Designing a minibinder against L-threonylcarbamoyladenylate synthase

This site posed a problem of mixed chemistry: acidic side chains lay beside a hydrophobic patch, bordered by loops with exposed backbone groups. A binder had to cover the nonpolar surface while accommodating the charges and hydrogen-bonding groups around it. The target was L-threonylcarbamoyladenylate synthase from Chloroflexota, and the starting design was a 94-residue minibinder that faced it with helices 2 and 3 and the loop between them.

Target sequence: MVRILKAEAEGALAEAVAVLKGGGLLAYPSDTVYGLGAAASDGQAIERLFVVKGRLSQKALSLLLADAEDMALLCAEVPSAAKLLAERFWPGGLTLVLRRSPAFHSEALGGGDSVAVRVPDHASLRELIRALGEPITGTSANRSGRPSCRTAQEVERELGEAVDVIIDGGPSRGGQESTVVDITDDTPRILREGAVSRTDIESVVGVVSAA

Starting binder sequence: SRFQRRLRRVVRENEDVLDAKRRRWRRRLRESGSDDEDDLERIQRIVDRGVRRFLRFAPRDESLSDDELQEYFDEFLERLEEALDDFLRRVRRR

Predicted complex (target, then binder):
């Protein structure tokens, strides 16, 4: 029986941090959809997360950051386009894919040279990440290929046997996953249009490629 | 572990550099007209968070020489400066 933890309960933050530090998988509400988190430094938890989702380990996961300045800590030289997009849309439903810093290694990255990062527009989630002291995975709380979950009850139905704790923060505010923009090459490319429209992206960085 | 002790040694051997960055960015914040103690403490937290991430996320390759570990630390320092610059820029936009 998976444990469901009310977001407003006293001690909920500390308990969620303890789950992540202990190698557990945590489902959590966000500004978009419910997410499934492992601590970014915990390779065993991340491997378990790939199994739970039925997702190939080579298919990199995004990482959630508490603060926009932390993007520079995980990424190689951050291009101007990425800084402008972060300034305009973070906190918010935009995921940026950037070249990884050689000094940053995580199993969440799928063995690649890219890292996907987002600062969520969800204050309690940012506080959790700050209290943990490292990024968490930002993948949706559902098996790969299935619809995203918007409530703790949907997550329980989809993944309840496989996750350790579900934080119930009520229905998620957004109905769409984040928009994903790849800025690893000279021309930005939208890999997934979601919460932030193509038009809004183009207003910041000019013409972009479609996925 | 022995590898973790080597990483911590790299950090200790470079603590003067880290302290210089703390002082430099605190000074730049004050010169921009901010005396907000929370912002000054944020400089310290960014440096501390960066060091923790270096220790947790550096490549786990015990065959790396001490010089190669220093090269990874130097890369981390460049990333740390960019993070501090990003924070200062955000403060100035308030």
């Amino acid at each position: 029986m998976v444990r469901i933890l009310k977001a407003e309960a006293e001690g909920a933050l500390a308990e969620a941090v303890a789950v992540l530090k202990g190698g557990g998988l945590l489902a959590y509400p966000s500004d978009t959809v419910y997410g499934l988190g492992a601590a970014a430094s915990d390779g065993q938890a991340i491997e378990r997360l790939f199994v739970v989702k039925g997702r190939l380990s080579q298919k990199a996961l995004s990482l959630l950051l508490a603060d926009a300045e932390d993007m520079a800590l995980l990424c190689a030289e951050v291009p101007s386009a990425a800084k402008l997009l972060a300034e305009r849309f973070w906190p918010g439903g935009l995921t940026l894919v950037l070249r990884r810093s050689p000094a940053f290694h995580s199993e969440a990255l799928g063995g690649g040279d890219s890292v996907a990062v987002r600062v969520p527009d969800h204050a309690s989630l940012r506080e959790l990440i700050r209290a943990l002291g490292e990024p968490i995975t930002g993948t949706s709380a559902n098996r790969s290929g299935r619809p995203s979950c918007r409530t703790a009850q949907e997550v329980e139905r989809e993944l309840g046997e496989a996750v350790d704790v579900i934080i119930d923060g009520g229905p998620s505010r957004g109905g769409q996953e984040s928009t994903v923009v790849d800025i690893t090459d000279d021309t930005p490319r939208i890999l997934r249009e979601g919460a932030v429209s193509r038009t809004d992206i183009e207003s910041v960085v000019g013409v972009v490629s479609a996925a | 572990s022995r590898f973790q002790r080597r990483l911590r040694r790299v950090v200790r051997e470079n603590e003067d550099v880290l302290d210089a960055k703390r002082r430099r960015w605190r000074r730049r914040l004050r010169e921009s007209g901010s005396d907000d103690e929370d912002d000054l403490e944020r400089i310290q937290r960014i440096v501390d968070r960066g060091v923790r991430r270096f220790l947790r996320f550096a490549p786990r390759d015990e065959s790396l020489s001490d010089d190669e570990l220093q090269e990874y630390f130097d890369e981390f320092l460049e990333r740390l400066e960019e993070a501090l610059d990003d924070f200062l820029r955000r403060v100035r936009r308030r």

All structures and effects on binding described here came from computation rather than experiment. Each mutant was made from, and compared with, the baseline, meaning the best design up to that point. Substituted positions always belong to the binder.

1. R to E at position 53 reversed a helix 2 charge that had formed a salt bridge with target D70, on a side chain resting against target P135. The ranking was essentially unchanged, and the baseline stayed. The glutamate only grazed target L73, L74, E134 and P135, suggesting that the salt bridge had offered little net benefit.

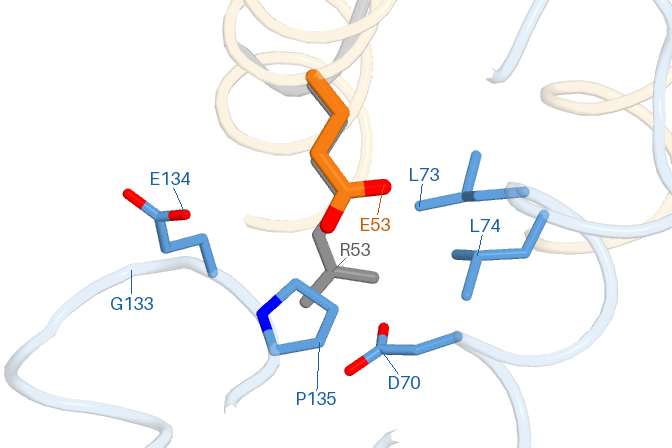
R to E at position 53 near target D70 and P135, with the old side chain gray, the new one orange and target residues blue. Each close-up shows one of several predicted models, with close polar atoms joined by dashes; only those that persist from model to model count as bonds in the text.

2. R to M at position 79, in helix 3, replaced an arginine that lay against target L73, A76 and S101 and hydrogen-bonded to the A76 backbone. Predicted binding was far weaker, and the complex could not be modelled reliably. Methionine is long but cannot donate that hydrogen bond, which may explain the loss.

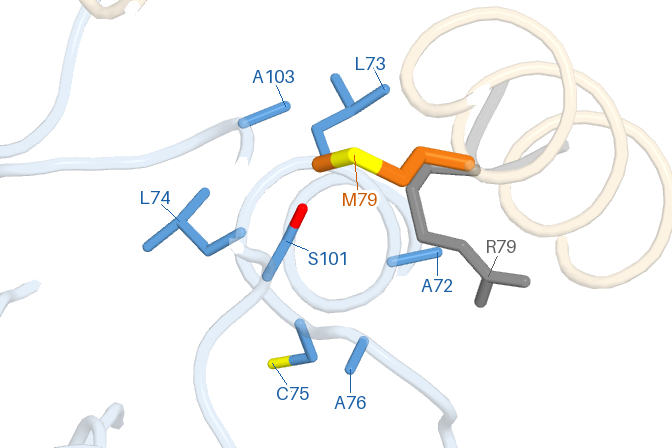
R to M at position 79, with target L73, A76 and S101.

3. F to R at position 76 altered a helix 3 residue that only brushed target A103. The mutant ranked far lower, with no dependable binding pose. So slight a contact did not explain this, although the ring may have supported the binder's own core.

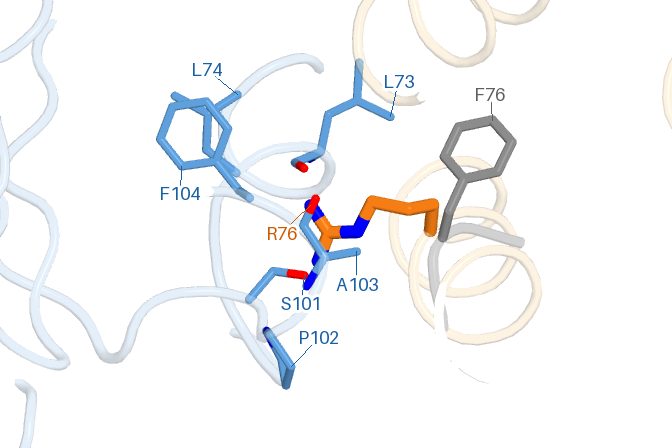
F to R at position 76, overlaid on the baseline pose near target L73, A103 and F104.

4. R to T at position 79 shortened the side chain that reached target L73, A76 and S101. This mutant underperformed in silico. Threonine retained only the L73 contact, and binder A83 parted from target E69. Together with the methionine result, this suggested a need for both length and a hydrogen-bond donor.

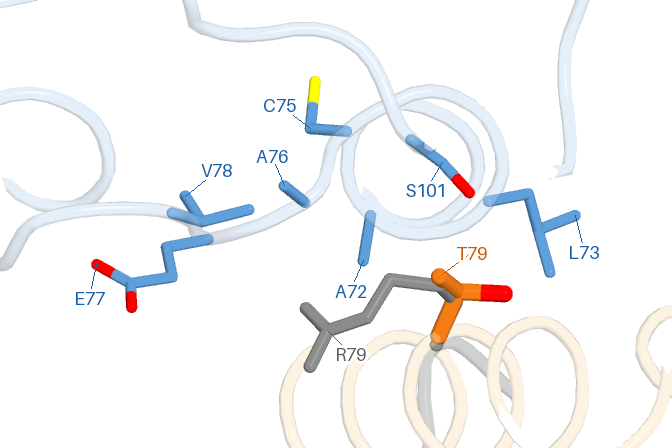
R to T at position 79, with target L73, A76 and S101.

5. E to R at position 71 reversed a helix 3 charge that had no persistent target contact. Predicted binding stayed about level, and the substitution was not kept. Arginine found no partner either, and the loss of contact between binder F87 and target E69 apparently mattered little.

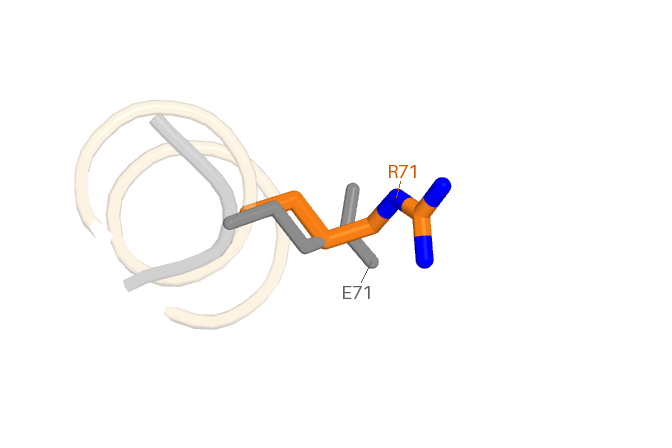
E to R at position 71, with no target residue close enough to draw.

6. E to A at position 75 trimmed a helix 3 side chain that leaned on target P102. By the model, the mutant was less likely to bind. Alanine scarcely reached P102, and binder E82 lost contact with target V78, so reduced packing was a plausible cause.

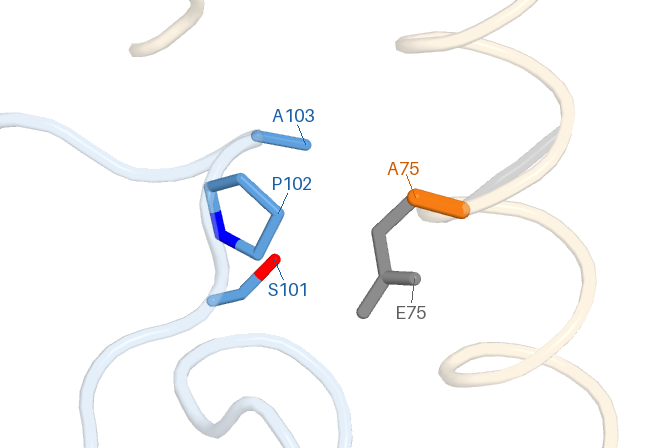
E to A at position 75, beside target S101, P102 and A103.

7. R to K at position 93 exchanged the residue near the end of helix 3 that paired with target E87. The mutant ranked about the same and was not carried forward. Lysine preserved the salt bridge, so either positive side chain seemed adequate.

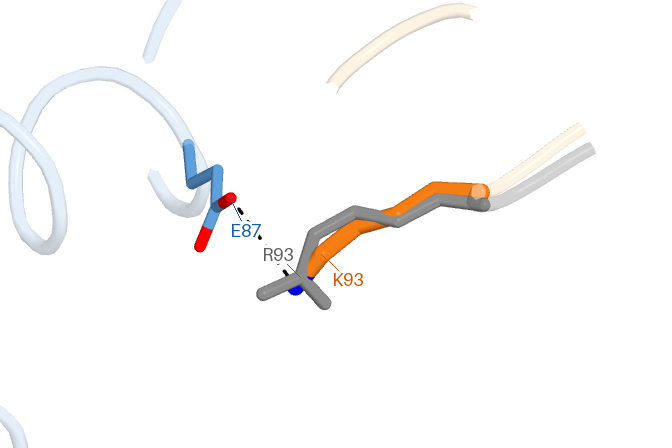
R to K at position 93, with target E87.

8. A to I at position 83 enlarged a helix 3 residue nestled against target E69 and L73. Predicted binding weakened sharply, and no reliable pose emerged. The branched side chain probably needed more room than the closely apposed helices allowed.

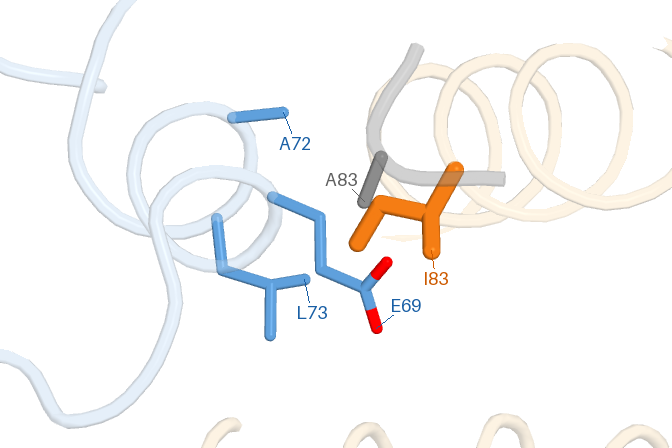
A to I at position 83, with target E69, A72 and L73.

9. A to G at position 58 removed a methyl group from a loop residue in marginal contact with target A103. The mutant ranked lower. Glycine skimmed target A103 and H105, and binder R60 gained a salt bridge with target E107, but binder P59 lost its packing against target A103. Greater loop flexibility may have outweighed the gains.

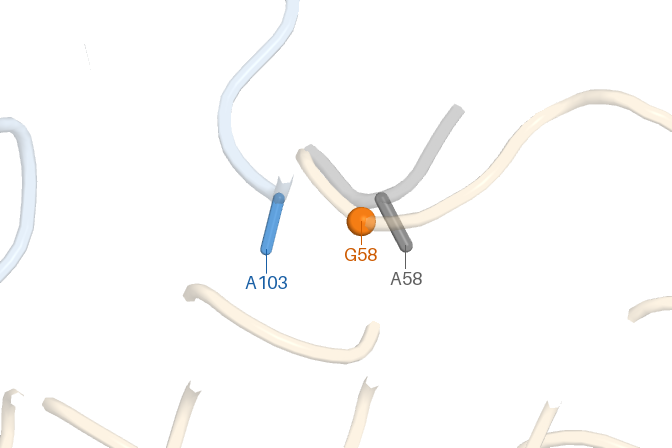
A to G at position 58, with target A103.

10. A to N at position 83 put an amide where alanine had met target E69 and L73. The mutant underperformed badly in silico and could not be placed with confidence. Since polar and nonpolar replacements fared alike, size was the likely obstacle.

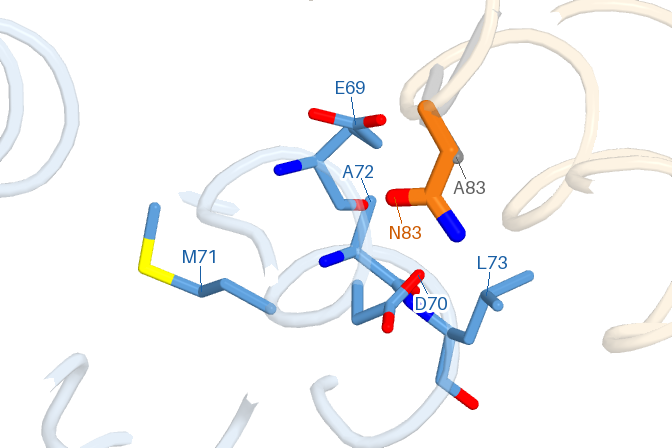
A to N at position 83, overlaid on the baseline pose near target E69, A72 and L73.

11. P to M at position 59 was combined with A to N at position 83. The loop proline had contacted target A103, and the alanine target E69 and L73. This mutant ranked far lower and lacked a credible pose. The asparagine alone had done as much, so methionine's effect could not be separated.

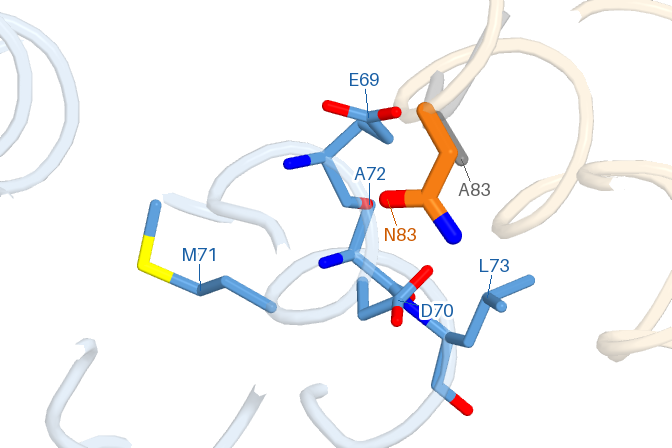
A to N at position 83 in the double mutant, overlaid on the baseline pose near target E69 and L73.

12. W to Y at position 25 came with A to V at position 58. The helix 1 tryptophan had no stable target contact, while the alanine just reached target A103. The mutant ranked higher and became the baseline, carrying both substitutions forward. Tyrosine likewise made no lasting contact and valine still only grazed A103, leaving the gain unexplained. A stiffer loop or altered internal packing was possible, but neither substitution could be credited alone.

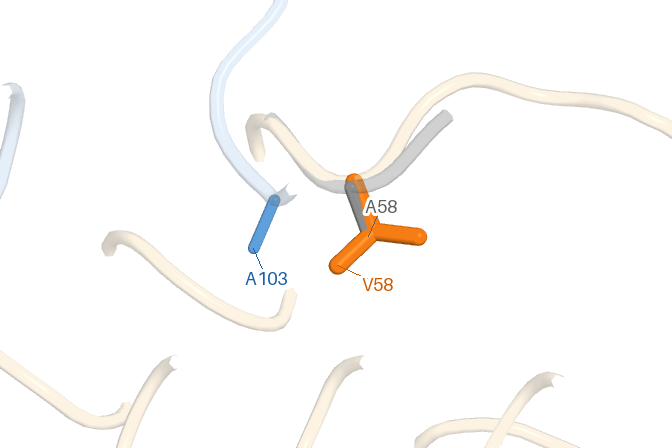
A to V at position 58, with target A103.

13. P to M at position 59, now on its own, replaced a proline that sat against target A103 and H105 in the new baseline. The model judged binding far less likely and gave no trustworthy pose. Proline's ring probably held the binder loop in a shape that matched the target loop.

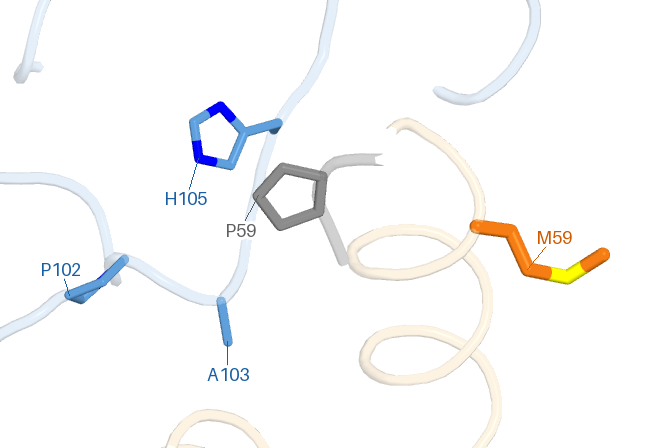
P to M at position 59, overlaid on the baseline pose near target P102, A103 and H105.

14. R to E at position 90 reversed a helix 3 charge that, in this baseline, formed a salt bridge with target E69. Predicted binding was stronger, and the mutant became the baseline. The glutamate lay near the like charge of E69, which could not explain the gain. Elsewhere, however, binder D86 paired with target K83, binder R52 hydrogen-bonded to the target G133 backbone, and binder E75 to target S101. These bonds may have outweighed the repulsion and some lost packing against target P102 and A76.

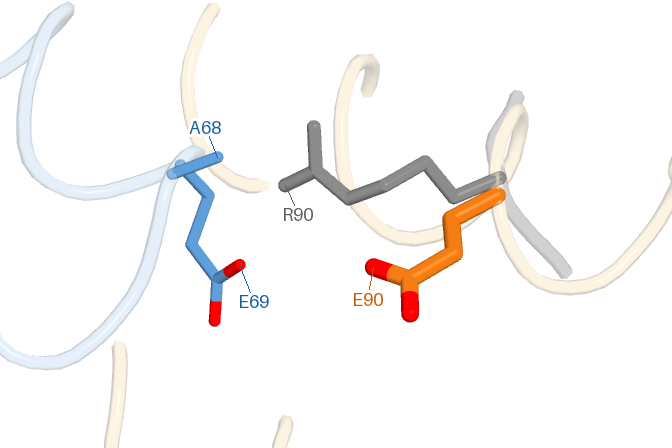
R to E at position 90, with target A68 and E69.

15. E to Y at position 75 replaced the glutamate now hydrogen-bonded to target S101. The ranking fell steeply, and no reliable complex was predicted. Alanine had seemed too short here, whereas tyrosine was perhaps too bulky, and neither offered a carboxylate.

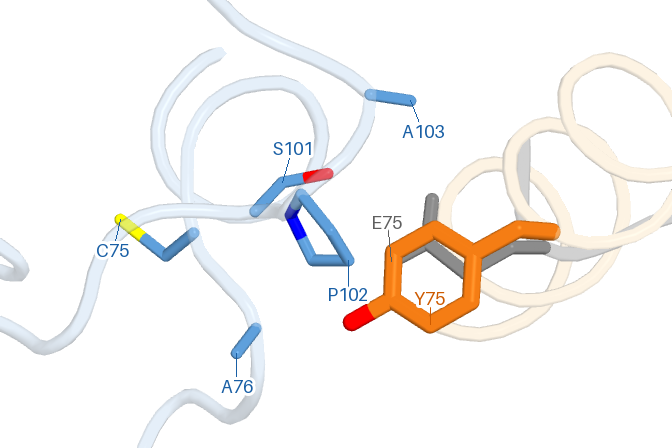
E to Y at position 75, with target S101, P102 and A103.

16. R to Y at position 42 removed a helix 2 charge that bridged to target D67 and E69. The mutant underperformed in silico. Tyrosine hydrogen-bonded to E69, but binder I46 and D86 lost their packing against that target residue. A neutral hydroxyl probably complemented the acidic cluster less well than arginine.

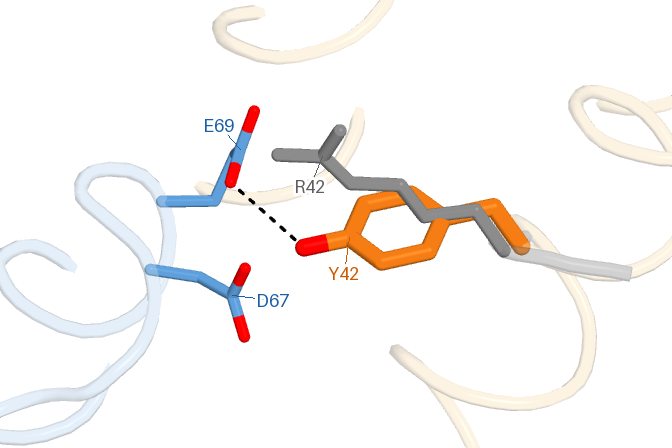
R to Y at position 42, with target D67 and E69.

17. R to Y at position 53 replaced an arginine that by now lay across target D70, L73, L74 and P135, with a salt bridge to D70. Predicted binding was much stronger, making this mutant the baseline. Tyrosine hydrogen-bonded to target D70 and covered L73, L74, E134 and P135, while binder Y72 and E75 regained contact with target P102. The ring likely suited the hydrophobic patch better than arginine or glutamate had, with its hydroxyl serving the acidic edge.

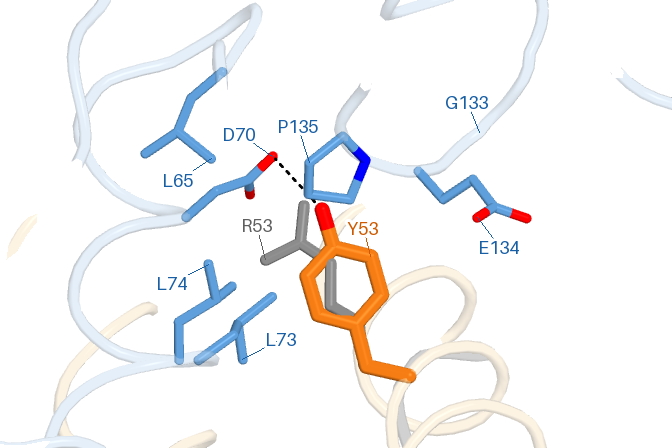
R to Y at position 53, with target D70, L73, L74, E134 and P135.

18. F to V at position 57 was paired with R to N at position 79. The helix 2 phenylalanine had touched target A40, S41, F104, E134 and P135; the arginine had met target L73, A76 and S101 and bonded to the C75 backbone. The mutant ranked far lower. Valine kept a backbone hydrogen bond with target H105 but packed against only S41 and F104, and asparagine made just a hydrogen bond to target S101. Both shorter side chains gave up contacts, so either or both could have caused the drop.

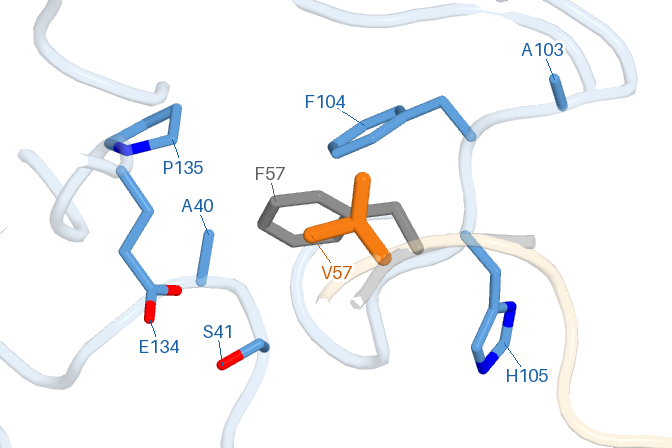
F to V at position 57, with target A40, S41, F104, H105, E134 and P135.

The best design overall was mutant 17, which ranked far higher than the start. It carried W to Y at position 25, R to Y at position 53, A to V at position 58 and R to E at position 90, and its interface was predicted with confidence.

Final binder sequence: SRFQRRLRRVVRENEDVLDAKRRRYRRRLRESGSDDEDDLERIQRIVDRGVRYFLRFVPRDESLSDDELQEYFDEFLERLEEALDDFLREVRRR

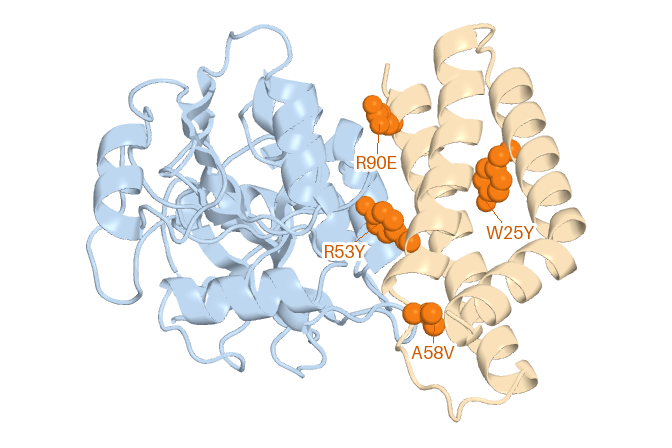
The whole final complex, with the target pale blue, the binder pale orange and side chains that differ from the start as orange spheres.

The predictions favored an aromatic center with a charged rim. Binder Y53 covered target L73, L74 and P135 while bonding to D70, and binder F57 spanned target A40, F104 and P135, although it was never changed alone. At the rim, the model preferred arginine at position 42, facing target D67 and E69, and accepted arginine or lysine at 93, facing target E87. Along helix 3 it favored glutamate at 75, a long hydrogen-bond donor at 79, a small alanine at 83 and, despite the nearby like charge, glutamate at 90. In the loop, it favored proline at 59 and, together with tyrosine at 25, valine at 58, whose backbone bonded to target A103 in the final model. The predictions argued against bulk at 83, alanine or tyrosine at 75, methionine or threonine at 79, arginine in place of binder F76, and substitutions likely to loosen the loop at 58 and 59.